Antibody mutations at a helical site on the Propionibacterium dehydratase medium subunit

This site on the medium subunit of a Propionibacterium dehydratase posed an awkward chemical problem. Its helices displayed a small hydrophobic patch of leucine, valine and proline among glutamates, an aspartate and arginines. Covering such a patch also strips water from its charged neighbours, a cost that a binder has to repay or avoid.

Target sequence: MRIVEQTRPTIGVGVGPGASAECIDLIRVGMEEEGVPGSVTRADAGDAAALAHGAALASRLGVGVGVDGRRVAVTTEKLDAARPYLVLDVDAGPERVRAMGADAARLVKRMPLIGIGGDRSGSSRNRGHQ

Starting antibody Fv: VH: QVQLQQSGPRLVRPSQTLSLTCAISGDSVTNDFSAWNWIRQSPSRGLEWLGYTYYQSRWQNDYAVSVKSRITVNPDTSRNQFTLQLNSVTPEDTALYYCARSLGLYGIHYWGQGTLVTVSS VL: QSALTQPASVSGSPGQSITISCTGTSSDIGKHNSVSWYQQHPDKAPKVLLYYVSFRPSGVSSRFSGSKSGNTASLTISGLQAEDQADYHCSSRVDGYNWVFGGGTKLTVL

Modelled complex:
Amino acid sequence: MRIVEQTRPTIGVGVGPGASAECIDLIRVGMEEEGVPGSVTRADAGDAAALAHGAALASRLGVGVGVDGRRVAVTTEKLDAARPYLVLDVDAGPERVRAMGADAARLVKRMPLIGIGGDRSGSSRNRGHQ
Amino acid sequence: QVQLQQSGPRLVRPSQTLSLTCAISGDSVTNDFSAWNWIRQSPSRGLEWLGYTYYQSRWQNDYAVSVKSRITVNPDTSRNQFTLQLNSVTPEDTALYYCARSLGLYGIHYWGQGTLVTVSS
Amino acid sequence: QSALTQPASVSGSPGQSITISCTGTSSDIGKHNSVSWYQQHPDKAPKVLLYYVSFRPSGVSSRFSGSKSGNTASLTISGLQAEDQADYHCSSRVDGYNWVFGGGTKLTVL
Repeated sequence: MRIVEQTRPTIGVGVGPGASAECIDLIRVGMEEEGVPGSVTRADAGDAAALAHGAALASRLGVGVGVDGRRVAVTTEKLDAARPYLVLDVDAGPERVRAMGADAARLVKRMPLIGIGGDRSGSSRNRGHQ
Repeated sequence: QVQLQQSGPRLVRPSQTLSLTCAISGDSVTNDFSAWNWIRQSPSRGLEWLGYTYYQSRWQNDYAVSVKSRITVNPDTSRNQFTLQLNSVTPEDTALYYCARSLGLYGIHYWGQGTLVTVSS
Repeated sequence: QSALTQPASVSGSPGQSITISCTGTSSDIGKHNSVSWYQQHPDKAPKVLLYYVSFRPSGVSSRFSGSKSGNTASLTISGLQAEDQADYHCSSRVDGYNWVFGGGTKLTVL
């Protein structure tokens, strides 16, 4: 007999060795504010795009966020691994980093993205329709 | 959506133990980004943080110095809830008690509805 | 618990801006950016307005802004509205994961 577990599906958050703890936590705060939590998995290598796609594939929600030392990427399991949905340079600032987490949650909920509240320097969108 | 639902008695006699329960929906009590807090409010002292429990590899607790000798906060993973026990209460423990979820170091974002507990004979 | 000092009351007219101060020490507000503000209407639980000094949760009006300098944090409410009449509480992290609160400020809108 298995003890009843109170698990919710989560957005996958793939974290590379250069990612800062503050950046990871800001992403998680953004997700929590939108009501869709994230689960962190650490990896020995990979850039933000690859980490995001791997996290999306492992997530029951099909959405992943990847964080390396320079960038945050948000993507879905359906998109090309090299073409994440959103990309942000972490130097864009902590409010923009938090907004990336919020947008990952909004993507799960199929809601309009926050993005306009902060500049997305270097952001790109590869929208594969499922 | 995270929701916190409180339950427990509203009247406790002096010297007894005050026990309150907070049921969690929309999150797990074992979520390693969450800390599970008890806070109380009275006209004379305002909001007063009492203590928390959280899971990070193991269960961790800390409590406010003012109540440390009398308080326990316990998780219940099977029911996805956490509890407050405050021993040896006096009328000065009369207050509105809240359970609350804090997000790591980013503040106390989610609050239960509050339970007014009166300590009197 | 360390005392964070807030004015007991503040008032303003609709459309005006007001600022509520929250003064602590070098061990709390002066040391940590884990500073939050809560709005509490009568018979309601506190609702977070700001955290990490100046961050607004989703759904909180941009009329609420926050800052800190030294040991003092400030909440500013611009374009004051009748529904802003409430109690306002500040909090800060102290060492570890422990929290302290200010005494609260009653805002009256006239």

All structures and binding effects here were predicted, and nothing was measured. Residues are numbered sequentially along each chain, not by an antibody scheme.

In the starting model, heavy-chain F33 in CDR-H1 and Y106 in CDR-H3 lay against the target helix around D25 and V29. Heavy-chain D32 and R101 formed salt bridges with target R28 and E32, respectively. Light-chain Y51, a framework residue, hydrogen-bonded to target E33 and R98. Next to it in CDR-L2, Y52 hydrogen-bonded to target E22, and F55 rested on a second target helix at P94, E95 and R98. Each mutant was built from and compared with the best design so far, called the incumbent.

1. Heavy-chain Y106→A with light-chain Y51→R ranked far worse than the starting design. Y106 had covered target D25, L26 and V29, while Y51 had combined packing around target V29 with its hydrogen bonds. The mutant could not be placed reliably on the target, so its contacts were unknown. Alanine probably left the patch uncovered, and arginine may have been repelled by target R98, but the two effects could not be separated.

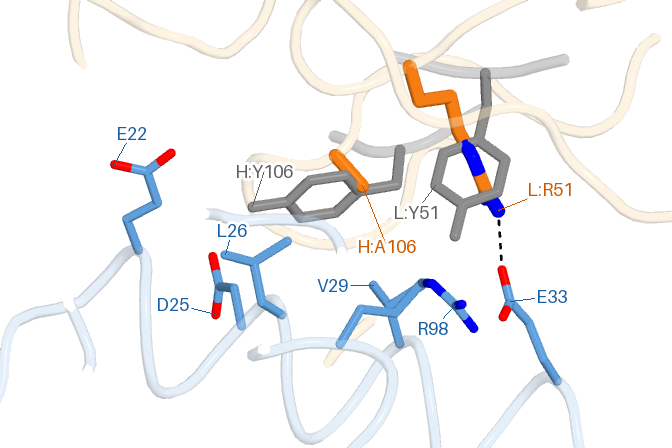
Light-chain Y51→R and heavy-chain Y106→A, with old side chains in gray, new ones in orange, and target E22, D25, L26, V29, E33 and R98 in blue. Each close-up shows one of several predicted models, with close polar atoms joined by dashes; only those that persist from model to model count as bonds in the text.

2. Heavy-chain L105→I left the ranking about where it was and was not kept. Neither isomer made lasting contact with the target, which would explain why moving the branch point mattered little. The hydrogen bonds from light-chain Y51 and the R56 backbone to target R98 disappeared, without an evident cost.

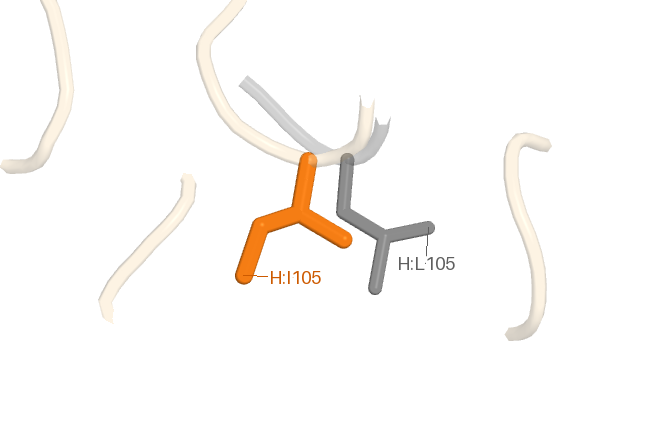
Heavy-chain L105→I, with no target residue near enough to be drawn.

3. With light-chain F55→Q and S58→K together, the design ranked worse. Glutamine stayed against target E95 and hydrogen-bonded to R98, but gave up the ring's packing on P94 and R98. Where serine had only grazed the target, lysine formed a salt bridge with E34 and also approached the like charge of R106. Heavy-chain Y106 lost contact with target L26. The new polar interactions apparently did not repay the lost packing, although neither mutation could be blamed alone.

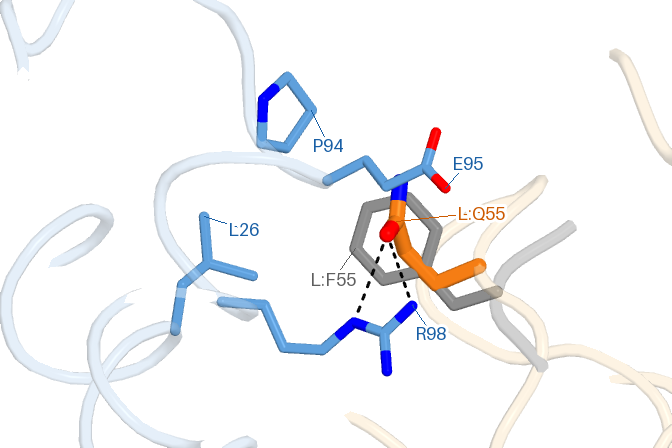
Light-chain F55→Q beside target L26, P94, E95 and R98.

4. Heavy-chain Y106→L ranked better and became the incumbent. Leucine covered target D25, L26 and V29, just as tyrosine had. The gain appeared next door, where heavy-chain L105 now packed against target A21 and E22 and made a backbone hydrogen bond to D25. A smaller hydrophobic side chain plausibly let CDR-H3 settle closer to the helix. That seemed to outweigh losing the heavy-chain G26 backbone hydrogen bond to target R8, along with the packing of heavy-chain L103 on target E32 and of light-chain Y51 on target E33.

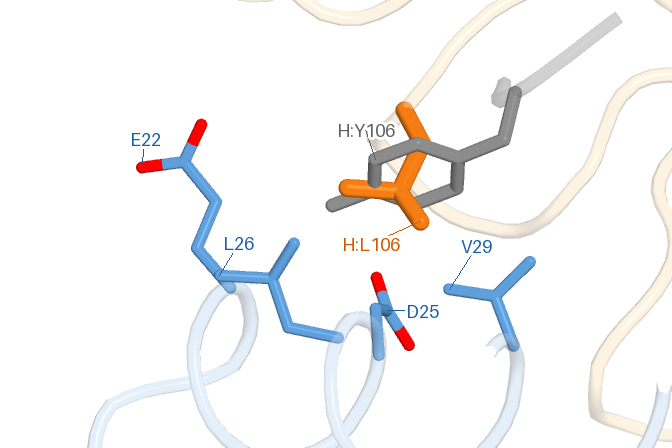
Heavy-chain Y106→L with target E22, D25, L26 and V29.

5. The light-chain Y52→I mutant ranked far worse than the new incumbent. Tyrosine had hydrogen-bonded to target E22 and lain across E22, L26 and P94, spanning both helices. With isoleucine, no dependable model of the complex emerged. A short, β-branched side chain probably lacked the reach and flat surface to span that gap, however hydrophobic it was.

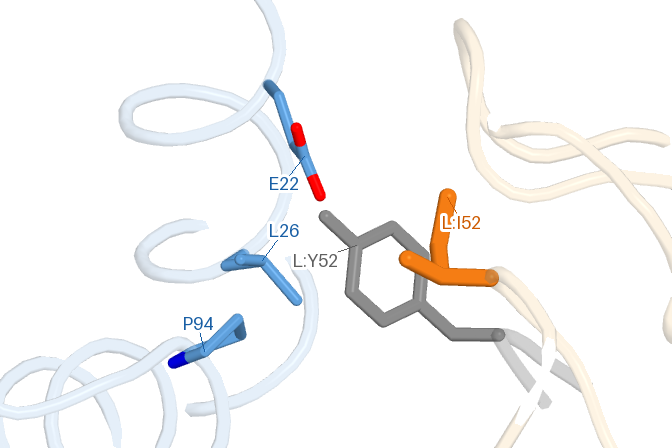
Light-chain Y52→I near target E22, L26 and P94.

6. Heavy-chain F33→Y gave a worse ranking. Phenylalanine had touched target D25, R28 and V29, whereas tyrosine retained only R28. The sole chemical difference was a hydroxyl, which needs room and a hydrogen-bond partner, so the ring may have shifted off the patch to accommodate it.

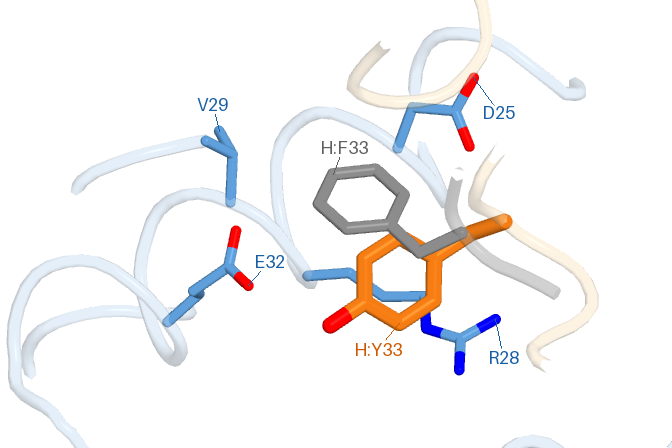
Heavy-chain F33→Y alongside target D25, R28, V29 and E32.

7. Light-chain P57→R ranked better and was carried forward with heavy-chain L106. Proline had made no persistent contact, but arginine formed salt bridges with target E32 and E33 and lay against E33. Heavy-chain L103 regained its packing on target E32, and heavy-chain Y110 gained packing and a hydrogen bond there, while a salt bridge between light-chain R93 and target E22 was lost. A positive charge beside adjacent glutamates likely made them less costly to bury.

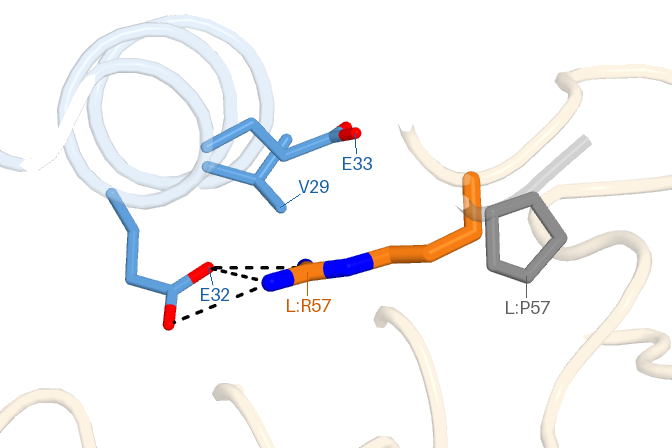
Light-chain P57→R with target V29, E32 and E33.

8. Combining heavy-chain F33→W with light-chain R57→N produced a mutant that ranked far worse. Tryptophan kept target R28 and V29 but exchanged D25 for E32. Asparagine merely brushed target E33, and the arginine's salt bridges were gone. Heavy-chain L103 and L105 and light-chain Y51 also lost packing, although light-chain R93 paired with target E22 again. The bulkier ring, the missing charge or both could have been responsible.

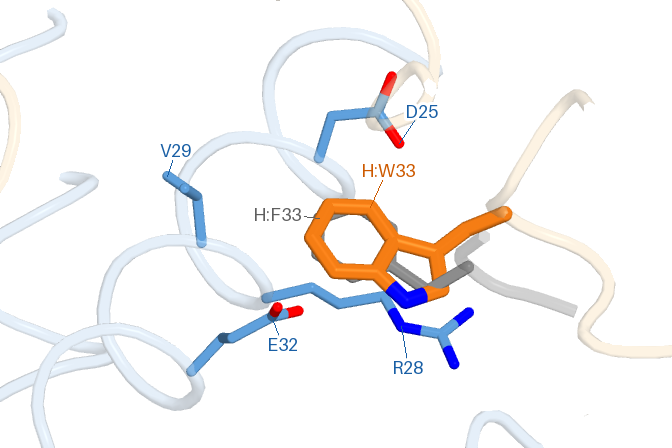
Heavy-chain F33→W beside target D25, R28, V29 and E32.

9. Heavy-chain D32→Y plus G104→R ranked far worse. In the incumbent, D32 had paired with target R28, and G104 had only skimmed target D25. The mutant's placement was too uncertain for contacts to be read. Tyrosine removed the charge needed for the salt bridge, and arginine may have crowded CDR-H3 despite the acidic residue nearby, but their shares of the damage were unknown.

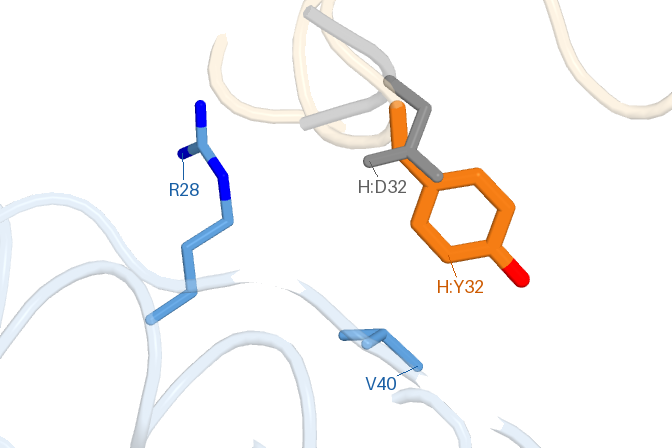
Heavy-chain D32→Y with target R28 and V40.

10. On its own, light-chain R57→Y ranked worse. Tyrosine found no stable contact to replace the salt bridges with target E32 and E33. The contacts of heavy-chain L103 and Y110 with target E32 that had arrived with arginine also went away. This suggested that the benefit in mutant 7 came from arginine itself, and that replacing proline with something large was not enough.

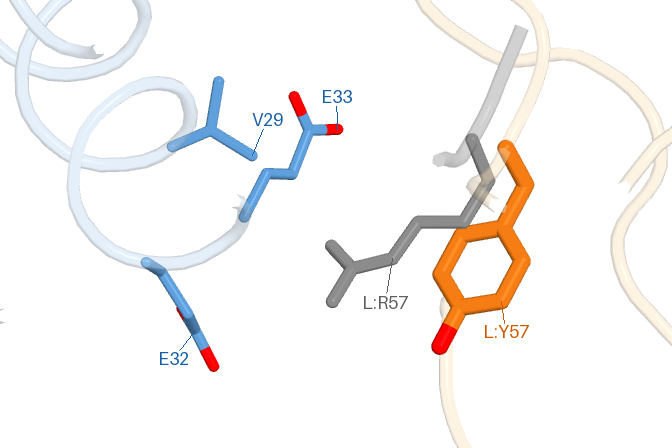
Light-chain R57→Y near target V29, E32 and E33.

11. Light-chain S58→K, this time alone, ranked about level with the incumbent, so serine stayed. Lysine preserved the backbone hydrogen bond and packing with target E33 and added a salt bridge to E34, but it also sat near target R106 and K109. Attraction and repulsion may have cancelled. The result pointed toward F55→Q as the liability in mutant 3, though the background had changed since then.

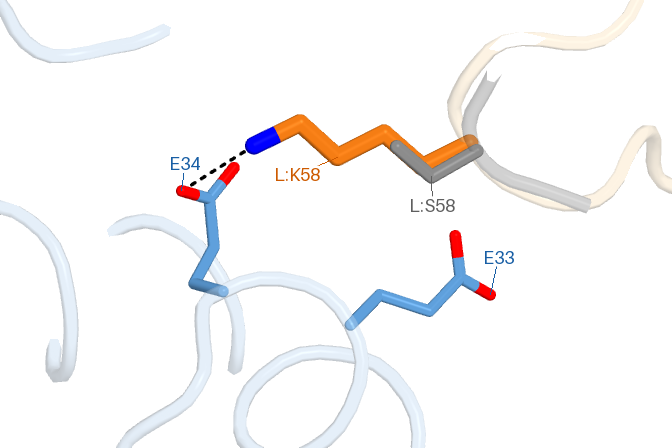
Light-chain S58→K beside target E33 and E34.

12. The pairing of heavy-chain S28→G and G104→K ranked far worse. Position 28 lost a marginal contact with target E5. Lysine packed against target D25, which glycine had hardly reached, and heavy-chain L105 did likewise, while L103 left target E32. These modest changes did not explain so large a drop. Both mutants that replaced G104 fared badly, hinting that the loop needed glycine's backbone freedom, but each carried a second mutation.

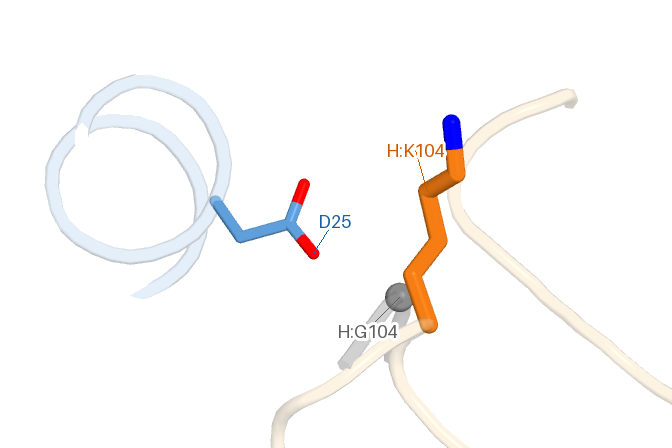
Heavy-chain G104→K with target D25.

13. After light-chain F55→Y, the ranking was far worse. Tyrosine still rested on target P94, E95 and R98 but no longer reached L26, and light-chain S58 lost its packing and backbone hydrogen bond with target E33. The added hydroxyl may have fitted poorly and displaced CDR-L2, spreading the damage beyond the mutated residue.

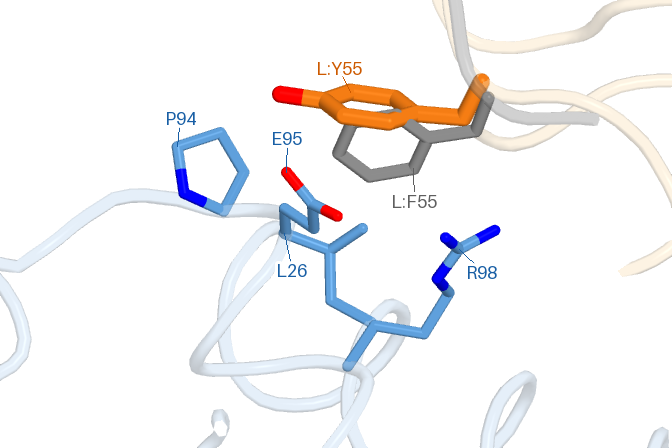
Light-chain F55→Y alongside target L26, P94, E95 and R98.

14. Light-chain Y52→W with F55→L ranked better, and both mutations entered the incumbent. Tryptophan kept the packing on target E22, L26 and P94 without tyrosine's hydrogen bond to E22. Leucine held target P94, E95 and R98 but let go of L26. No new contact accounted for the gain. Possibly the larger ring filled the space between the helices more fully while the smaller neighbour made room, but neither mutation was tested alone.

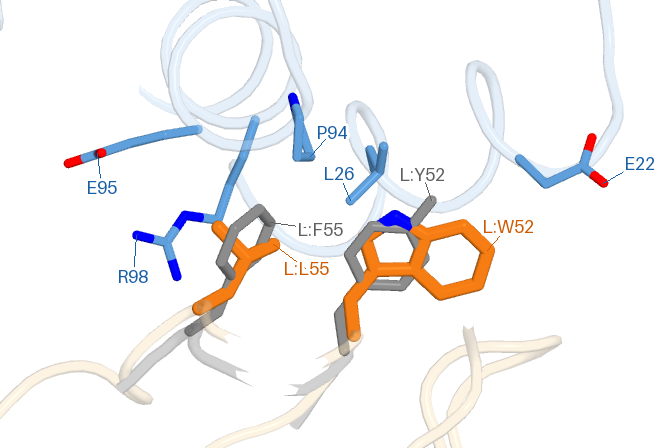
Light-chain Y52→W and F55→L with target E22, L26, P94, E95 and R98.

15. A mutant carrying light-chain L55→K and S58→K ranked far worse. Leucine had covered target P94, E95 and R98, and serine had held target E33, but the new sequence gave no trustworthy bound arrangement. Since S58→K had been roughly neutral in an earlier incumbent, suspicion fell mainly on K55, which would have put a positive charge in a packed position beside target R98.

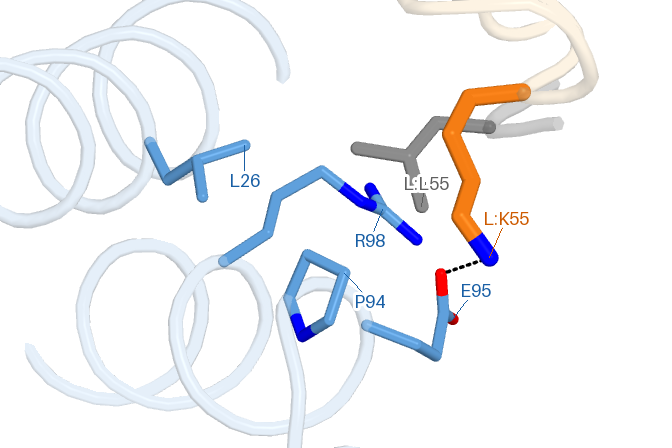
Light-chain L55→K near target L26, P94, E95 and R98.

16. Heavy-chain Y55→K made no real difference to the ranking and was not retained. Neither residue at this CDR-H2 position engaged the target consistently. Extra positive charge apparently offered little without an acidic partner in reach.

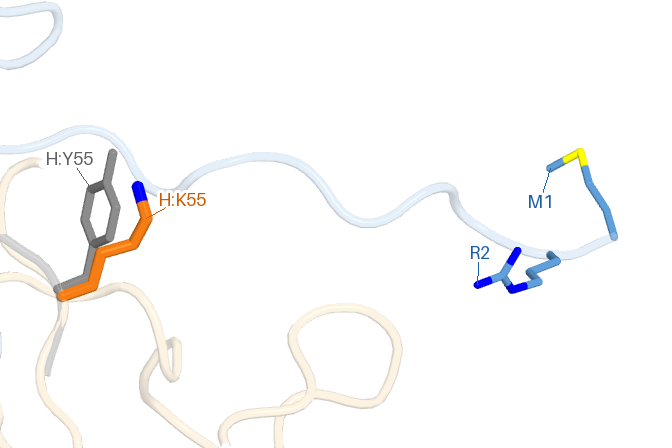
Heavy-chain Y55→K with target M1 and R2.

17. Light-chain R57→K ranked about the same as the incumbent, which kept its arginine. Lysine maintained the packing and salt bridge with target E33 but not the bridge to E32, and heavy-chain L103 and Y110 stopped packing against E32. Set beside the tyrosine result, this suggested that a positive charge reaching target E33 supplied most of the benefit.

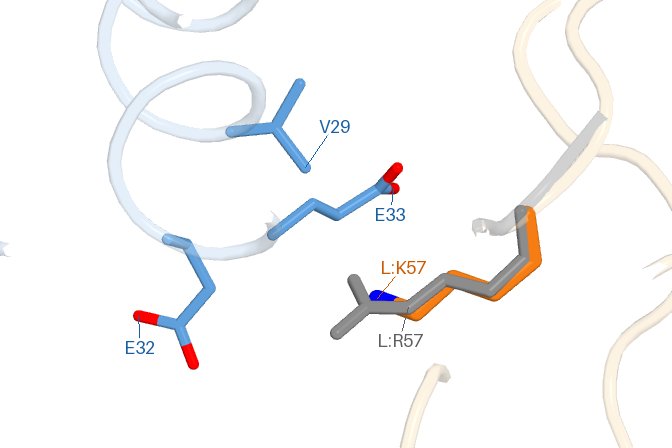
Light-chain R57→K beside target V29, E32 and E33.

The best design overall was mutant 14, which carried heavy-chain Y106→L and light-chain Y52→W, F55→L and P57→R. It ranked far better than the starting design, and its interface was predicted with confidence.

Final sequence: VH: QVQLQQSGPRLVRPSQTLSLTCAISGDSVTNDFSAWNWIRQSPSRGLEWLGYTYYQSRWQNDYAVSVKSRITVNPDTSRNQFTLQLNSVTPEDTALYYCARSLGLLGIHYWGQGTLVTVSS VL: QSALTQPASVSGSPGQSITISCTGTSSDIGKHNSVSWYQQHPDKAPKVLLYWVSLRRSGVSSRFSGSKSGNTASLTISGLQAEDQADYHCSSRVDGYNWVFGGGTKLTVL

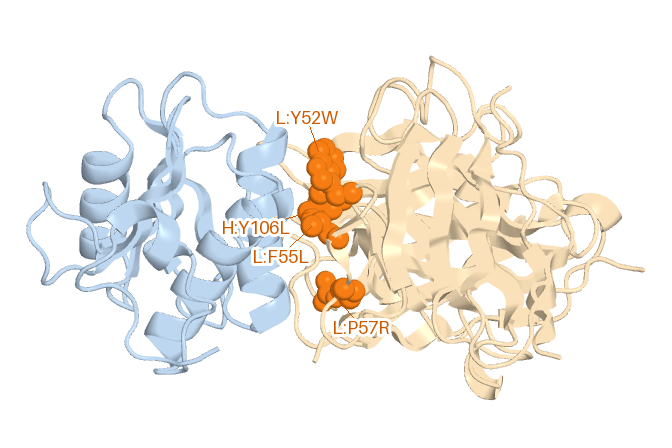
The whole final complex, with the target in pale blue, the binder in pale orange and the side chains that differ from the start as orange spheres.

The predictions favored closely fitted hydrophobic side chains over target L26, V29 and P94. That meant phenylalanine at heavy-chain 33, leucine at heavy-chain 106, and a large aromatic at light-chain 52 beside a nonpolar residue at 55, with tryptophan and leucine the best pair tried. At the rim, they favored arginine or lysine at light-chain 57, facing target E33. The best model also retained the salt bridges from heavy-chain D32 and R101 to target R28 and E32, and the hydrogen bonds from light-chain Y51 to target E33 and R98, though none of these residues was mutated alone.

The predictions disfavored adding a hydroxyl to the ring at heavy-chain 33 or light-chain 55, and trading the light-chain 52 ring for isoleucine. On the weaker evidence of paired mutations, they also argued against glutamine or lysine at light-chain 55, alanine at heavy-chain 106, and long basic residues in place of heavy-chain G104. Acidic as the site was, added positive charge improved predicted binding only at light-chain 57, where it reached target glutamates without replacing a residue that already packed on the target.